Engineer: What is the target?

Analyst: It is a carboxypeptidase regulatory-like domain-containing protein from Bacteroidota, possibly just one domain of it. The binder is an antibody Fv.

Engineer: Here is the target sequence: MRTSLGVFLFLFATLFLSGCSKEPGIGGRAKITGKLIGKFYSDDQLTQFAGLDVLGDERVYLVYGNEKTQYDDDVRTTYDGTFEFKYLRPGKYVVFMYENCYPCASLQQEKLFEVEITDKDEVADLGEITLNKKQ

And the starting Fv: VH: EVQLAESGGGLVQPGGSLRLSCAASGFTLFLYAMHWVRQVTGNGLEWVSTIQFPEPPQYSDSVKGRFTVSRENAKNALFLQINGLRAGDTAVYYCARGGEDARGVFALWGRGTLVTVSS VL: DIQMTQSPSSLSASLGDRVTITCRASQTIRGFLNWYQQKPGKAPKLLIYGANILHIGVPSRFSGSGSGTDFTLTISSLQPEDFATYYCQQVGDDSSFTFGQGTRLEIK

Structure prediction before any mutation:
Amino acid sequence: MRTSLGVFLFLFATLFLSGCSKEPGIGGRAKITGKLIGKFYSDDQLTQFAGLDVLGDERVYLVYGNEKTQYDDDVRTTYDGTFEFKYLRPGKYVVFMYENCYPCASLQQEKLFEVEITDKDEVADLGEITLNKKQ
Amino acid sequence: EVQLAESGGGLVQPGGSLRLSCAASGFTLFLYAMHWVRQVTGNGLEWVSTIQFPEPPQYSDSVKGRFTVSRENAKNALFLQINGLRAGDTAVYYCARGGEDARGVFALWGRGTLVTVSS
Amino acid sequence: DIQMTQSPSSLSASLGDRVTITCRASQTIRGFLNWYQQKPGKAPKLLIYGANILHIGVPSRFSGSGSGTDFTLTISSLQPEDFATYYCQQVGDDSSFTFGQGTRLEIK
């Protein structure tokens, strides 16, 4: 198994050379981490509580900056509900995921977190995030 | 101290343009659905536009192609560029913030800014 | 598009009266319905969302009910500060927002 070192170094060097200002994106050592907890309900109106559990295999989205309308990266939580975005440069980021909601027209909504990384080695831990889920 | 304040209204000739502003204080505007709603004197309320990450901006049919909603996160402000103005666009323009749990609930409103289109 | 029709368009009532205002959708609402109060020269104020959930700070004499196409706002005992115009608002699953034409409540 061998990734092309030349291709990786080119991409890595390009990111560092273009990152003289605090531009969010890949090419750094910072991380954003968190853990998703599902608050489960058995009904669409979210009134009949059914339990709490970690949310494994749940999709989490990352936006480089806070001006874009499309996400740049996504990951799935592990079996214990944890997620991690690695290799980040300092800058502003938005992390978002979906939860069920009531009242809302589509039964789902985005839950958003604005994150600013200021240190090149920062681990920005969002902690435990509870999401409403319809079983 | 959670507030919205509109500005930029005024008197304009048909076919003219204005840029309306809505300054938000006490909350981060980017994290909420933001709306423009207008009210013609003596008439009811009409939704104009919504901007809500990550969705593309939405517009009512009556303004599509003429109005552009935007936000400037560094200023914590919402804007509405209103072009090709007609007499029917004369109204008080409000900005409104969506709810935390229900984004189509207009829980916070500004005081409004008057746009008058005269012949 | 869904049209929202309020009934009556205006009414006169005395202090202490029970007042009922209706809002009818042209087709079954897939989203939810809200109610607003507006006094002259002021922005609208949220009263009820999700058809029947009272917004924080709104007096308990206000209540809402209904589903599908027919919705009702009730004021159980009219107070002097309740003379205003009332609007219902439909929120669609396509991000459409449609207001009723308003109901003006006047002192008798």

Where does the Fv sit?

Analyst: It covers target strands bearing Val63, Val94, Phe96, Glu110 and Leu112, plus loops around Asn66 and Pro103. Numbering is sequential along each chain; binder residues are marked VH or VL. All structures and effects on binding here are computed, not measured.

Engineer: What does VH Leu31Val do?

Analyst: In CDR-H1, VH Leu31 only grazes target Leu112 and Glu114. The swap ranks worse, so the starting design stays. No reliable pose emerges, though valine may simply be too short for an already marginal contact.

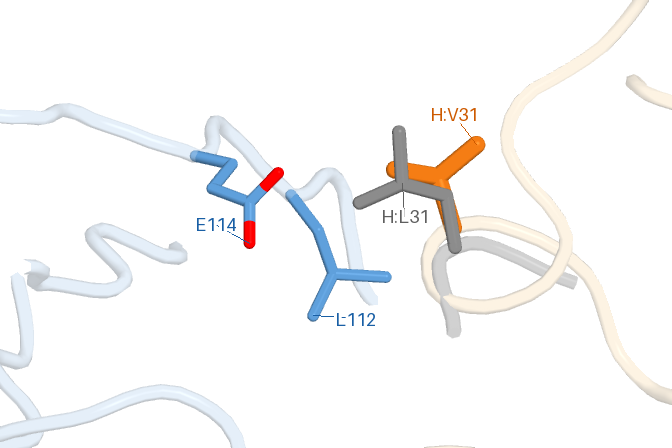
VH Leu31Val near target Leu112 and Glu114, with the old side chain gray, the new one orange and target residues blue. Here and below, any dashes link polar atoms that lie close in one sampled model; only those that persist from model to model count as bonds in the text.

Engineer: And VH Ala102Ser?

Analyst: This CDR-H3 alanine rests against target Pro103. Predicted binding is stronger, making this the running best. Serine keeps that contact and hydrogen-bonds to the proline's backbone, probably because its small hydroxyl fits without crowding.

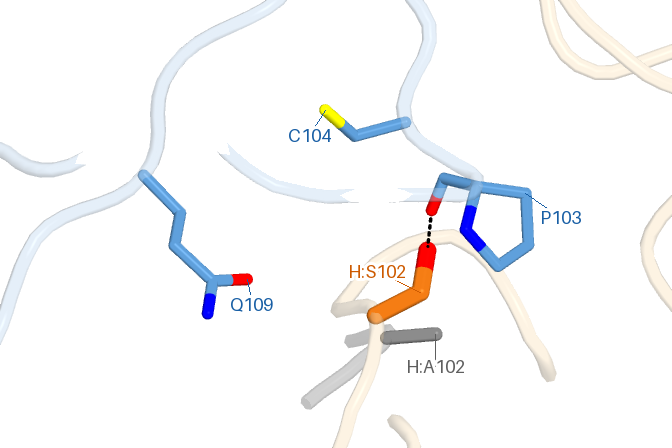
VH Ala102Ser with target Pro103, Cys104 and Gln109.

Engineer: What about VH Ser102Gln?

Analyst: The serine both touches target Pro103 and bonds to its backbone. Glutamine is expected to give a weaker binder, so serine stays. The packing survives but the hydrogen bond goes, suggesting that the longer side chain overshoots its partner.

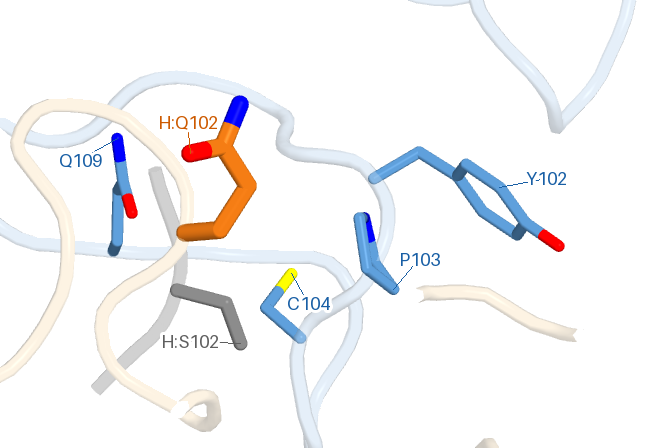
VH Ser102Gln with target Tyr102, Pro103, Cys104 and Gln109.

Engineer: How does VH Pro54Met fare?

Analyst: The CDR-H2 proline lies against target Phe96 and Glu110. This step ranks better and is carried forward. Methionine keeps Phe96, leaves Glu110 and reaches Val63, Thr69, Gln70 and Tyr71. Its flexible, nonpolar chain likely covers surface that the compact ring cannot.

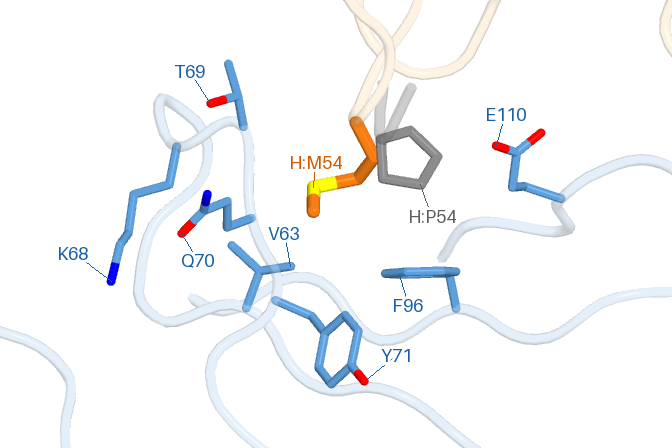
VH Pro54Met with target Val63, Thr69, Gln70, Tyr71, Phe96 and Glu110.

Engineer: What happens with VH Leu31Gln?

Analyst: In the running best, VH Leu31 packs against target Leu112. Predicted binding is stronger with glutamine, which is kept. Its amide hydrogen-bonds to the Leu112 backbone, and VH Arg103 gains bonds to target Gln108 and Gln109. Reach and a polar tip, both missing in valine, may suit this strand.

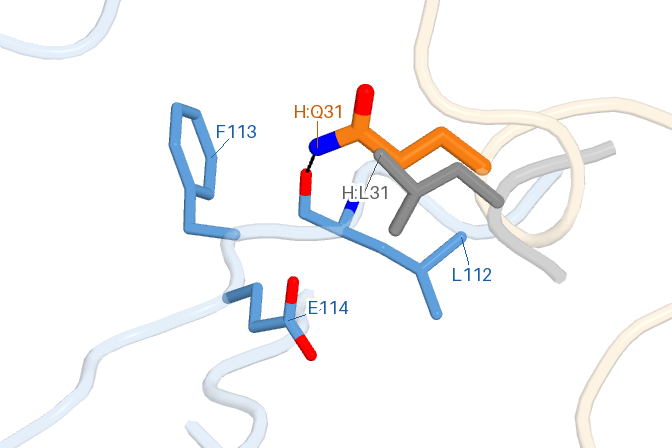
VH Leu31Gln with target Leu112, Phe113 and Glu114.

Engineer: And VL Ile53Arg?

Analyst: This CDR-L2 isoleucine contacts target Gln45 and Thr47. The variant ranks worse and is dropped. Arginine bonds to the Gln45 backbone and touches Tyr102, but VL Gly50 and VL Asn52 lose their bonds to Gln45. The new bond may cost more than it supplies.

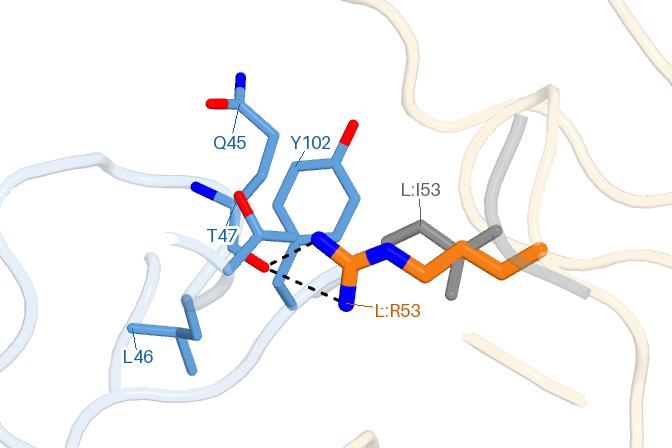
VL Ile53Arg with target Gln45, Leu46, Thr47 and Tyr102.

Engineer: What does VH Asp101Tyr do?

Analyst: The CDR-H3 aspartate sits near target Glu99, a like charge. Predicted binding is far weaker, so aspartate stays. Tyrosine removes the charge pairing, touches target Asn132 and makes a backbone bond with Tyr102. However, VH Arg103 loses its bond to target Gln108, and VH Gly104 its bond to Pro103. The ring may disturb this particular loop arrangement.

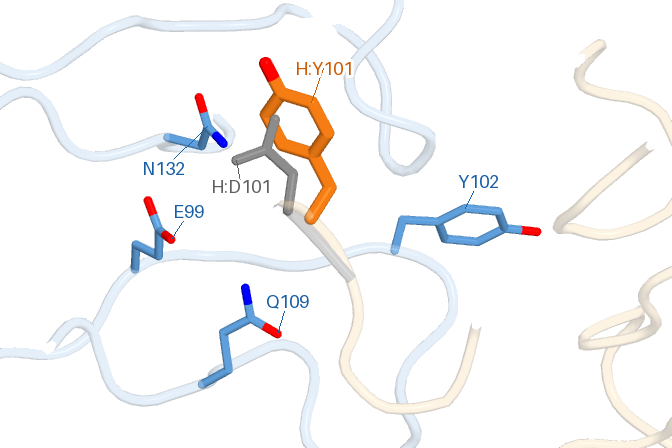
VH Asp101Tyr with target Glu99, Tyr102, Gln109 and Asn132.

Engineer: How about VH Arg103Phe?

Analyst: This CDR-H3 arginine forms a salt bridge with target Glu110, bonds to Gln108 and Gln109, and lies against Gln109. The variant is expected to be a much weaker binder and is set aside. Phenylalanine touches only target Cys104, so in this setting little seems to replace the polar network.

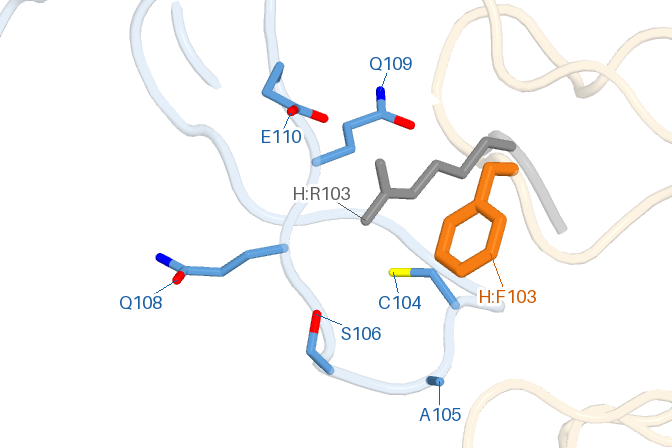
VH Arg103Phe with target Cys104, Gln108, Gln109 and Glu110.

Engineer: And VL Tyr49Asp?

Analyst: This framework tyrosine leans on target Pro103. The swap ranks far worse, leaving the running best unchanged. Aspartate finds no stable contact, and VH Gln31 loses its bond to target Leu112. An aromatic face suits a proline ring, which a short, charged side chain probably cannot cover.

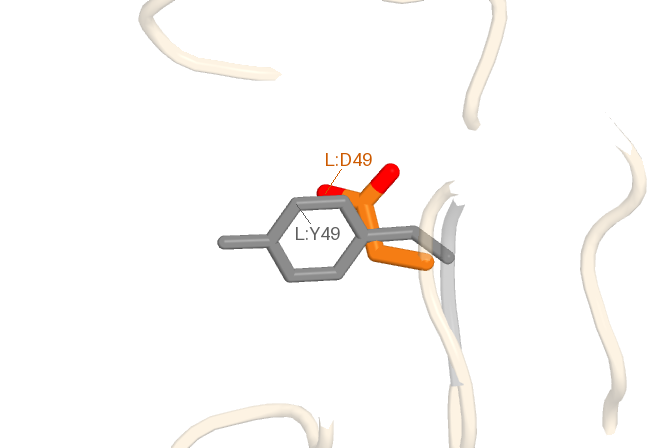
VL Tyr49Asp, with the old binder laid onto the new pose and no target residue close enough to draw.

Engineer: What about VH Phe53Leu?

Analyst: In CDR-H2, this ring spans target Val63, Val94 and Leu112. Predicted binding is much weaker, so phenylalanine stays. Leucine retains only Leu112, and VH Arg103 loses its bonds to target Gln108 and Gln109. The patch appears to need size as well as nonpolar character.

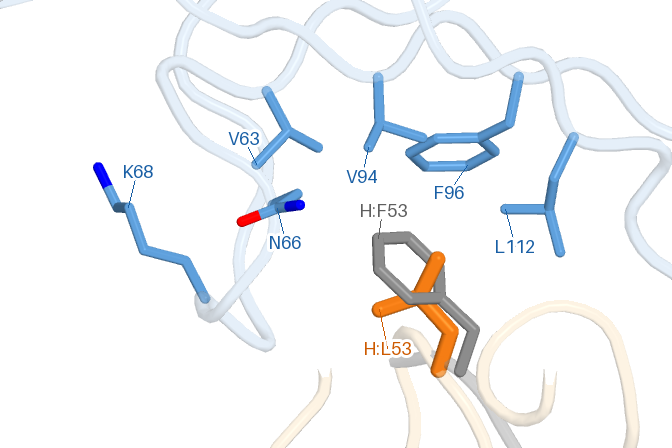
VH Phe53Leu with target Val63, Val94, Phe96 and Leu112.

Engineer: How does VH Phe30Asn/Asp101Thr with VL Ile53Met do?

Analyst: VH Phe30 covers target Val94, Leu112 and Glu114, VH Asp101 is near Glu99, and VL Ile53 meets Gln45 and Thr47. Together the swaps rank far worse, and none is kept. Asparagine only brushes the target, threonine touches Leu46 and bonds to Tyr102, and methionine contacts Gln45 and Tyr102. Lost nonpolar cover at VH position 30 is a plausible cause, but no swap is isolated.

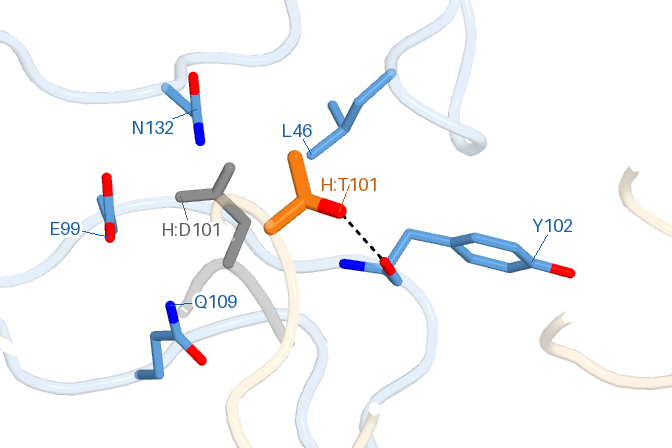
VH Asp101Thr with target Leu46, Glu99, Tyr102, Gln109 and Asn132.

Engineer: And VH Phe30Leu/Arg103Phe with VL Val91Ile?

Analyst: VH Phe30 still covers target Val94, Leu112 and Glu114, and VH Arg103 engages Gln108, Gln109 and Glu110. In CDR-L3, VL Val91 just skims target Ala105. The combination is expected to be a stronger binder and becomes the running best.

Leucine keeps Leu112 and Glu114, while isoleucine reaches Pro103. Phenylalanine now lies against Gln109 and bonds to it through its own backbone. VH Phe53 regains target Phe96, and VH Asp101 no longer sits close to Glu99. Since VH Arg103Phe alone ranks far worse, its effect seems to depend on the accompanying swaps, and none can take sole credit.

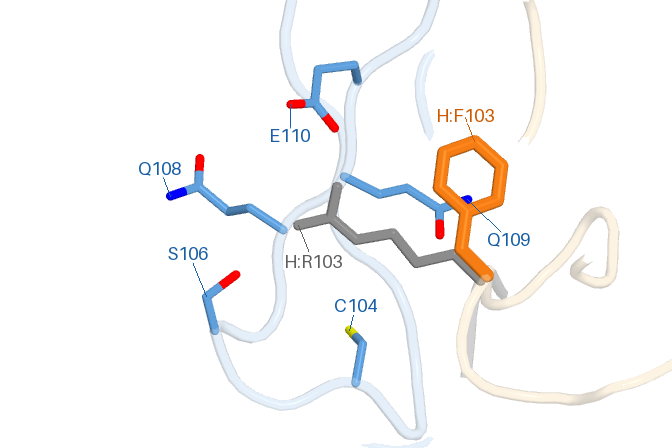
VH Arg103Phe with target Cys104, Gln108, Gln109 and Glu110.

Engineer: What does VH Asp101Tyr do in this background?

Analyst: Here the aspartate makes a backbone-to-backbone bond with target Tyr102. Predicted binding is about the same, so aspartate stays. Tyrosine keeps that bond, which needs no particular side chain. The earlier penalty may have depended on the network around VH Arg103, now absent.

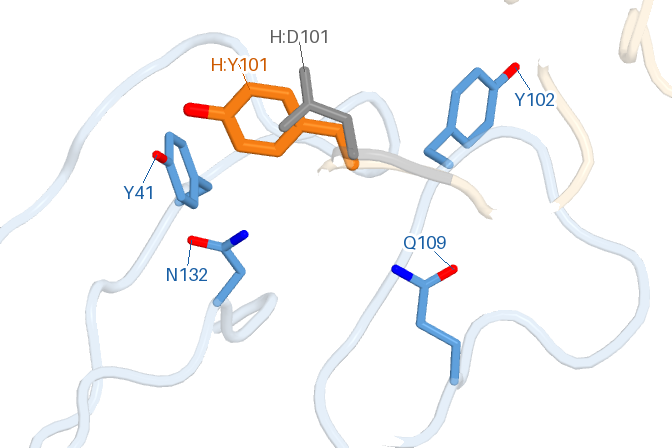
VH Asp101Tyr with target Tyr41, Tyr102, Gln109 and Asn132.

Engineer: What about VH Gln52Arg with VL Phe32Tyr/Asp94Glu?

Analyst: VH Gln52 hydrogen-bonds to target Glu110, VL Phe32 lies against Tyr102, Pro103, Cys104 and Leu107, and VL Asp94 has no lasting contact. The set ranks about level and is not adopted. Arginine forms a salt bridge with Glu110, tyrosine trades Leu107 for Ala105, and glutamate bonds to Ala105 and Ser106. Meanwhile VL Arg30 loses its bond to target Ala105, and VL Gly50 its bond to Gln45, so gains and losses may cancel.

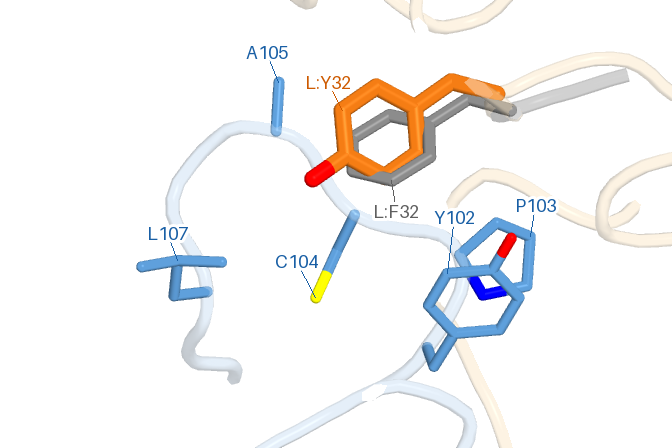
VL Phe32Tyr with target Tyr102, Pro103, Cys104, Ala105 and Leu107.

Engineer: Which design is best overall?

Analyst: It carries VH Phe30Leu/Leu31Gln/Pro54Met/Ala102Ser/Arg103Phe and VL Val91Ile. It ranks far better than the start, with a confidently predicted interface.

Its sequence is: VH: EVQLAESGGGLVQPGGSLRLSCAASGFTLLQYAMHWVRQVTGNGLEWVSTIQFMEPPQYSDSVKGRFTVSRENAKNALFLQINGLRAGDTAVYYCARGGEDSFGVFALWGRGTLVTVSS VL: DIQMTQSPSSLSASLGDRVTITCRASQTIRGFLNWYQQKPGKAPKLLIYGANILHIGVPSRFSGSGSGTDFTLTISSLQPEDFATYYCQQIGDDSSFTFGQGTRLEIK

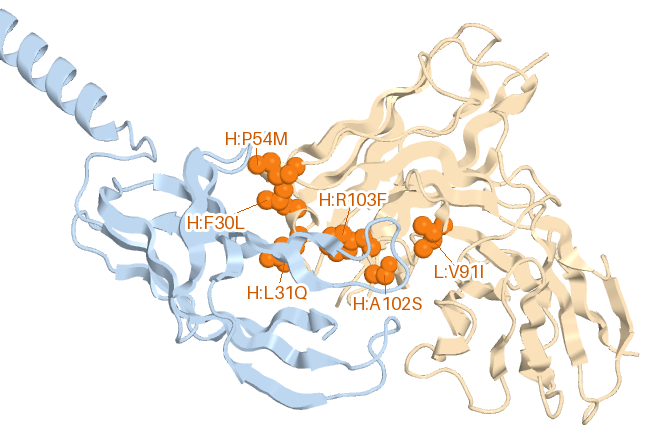
The whole final complex, with the target pale blue, the binder pale orange and side chains that differ from the start as orange spheres.

Engineer: So what does this target want from a binder?

Analyst: The predictions favor covering two patches. On the strands, they favor a large aromatic at VH 53 over target Val63, Val94, Phe96 and Leu112, and a flexible methionine at VH 54 reaching Tyr71. Beside target Leu112, VH 30 seems to suit a nonpolar residue and VH 31 suits glutamine, although that glutamine ends up packing rather than hydrogen-bonding.

Around target Pro103, they favor an aromatic at VL 49 and a small hydroxyl at VH 102, with VL Phe32 and VL Ile91 adding cover. VH 101 and VH 103 depend on context: phenylalanine at VH 103 is favored only together with VH Leu30 and VL Ile91.

They argue against shrinking VH 31 or VH 53, lengthening VH 102, and placing aspartate at VL 49 or arginine at VL 53. An added salt bridge or hydrogen bond does not ensure stronger predicted binding, especially when neighboring contacts are lost.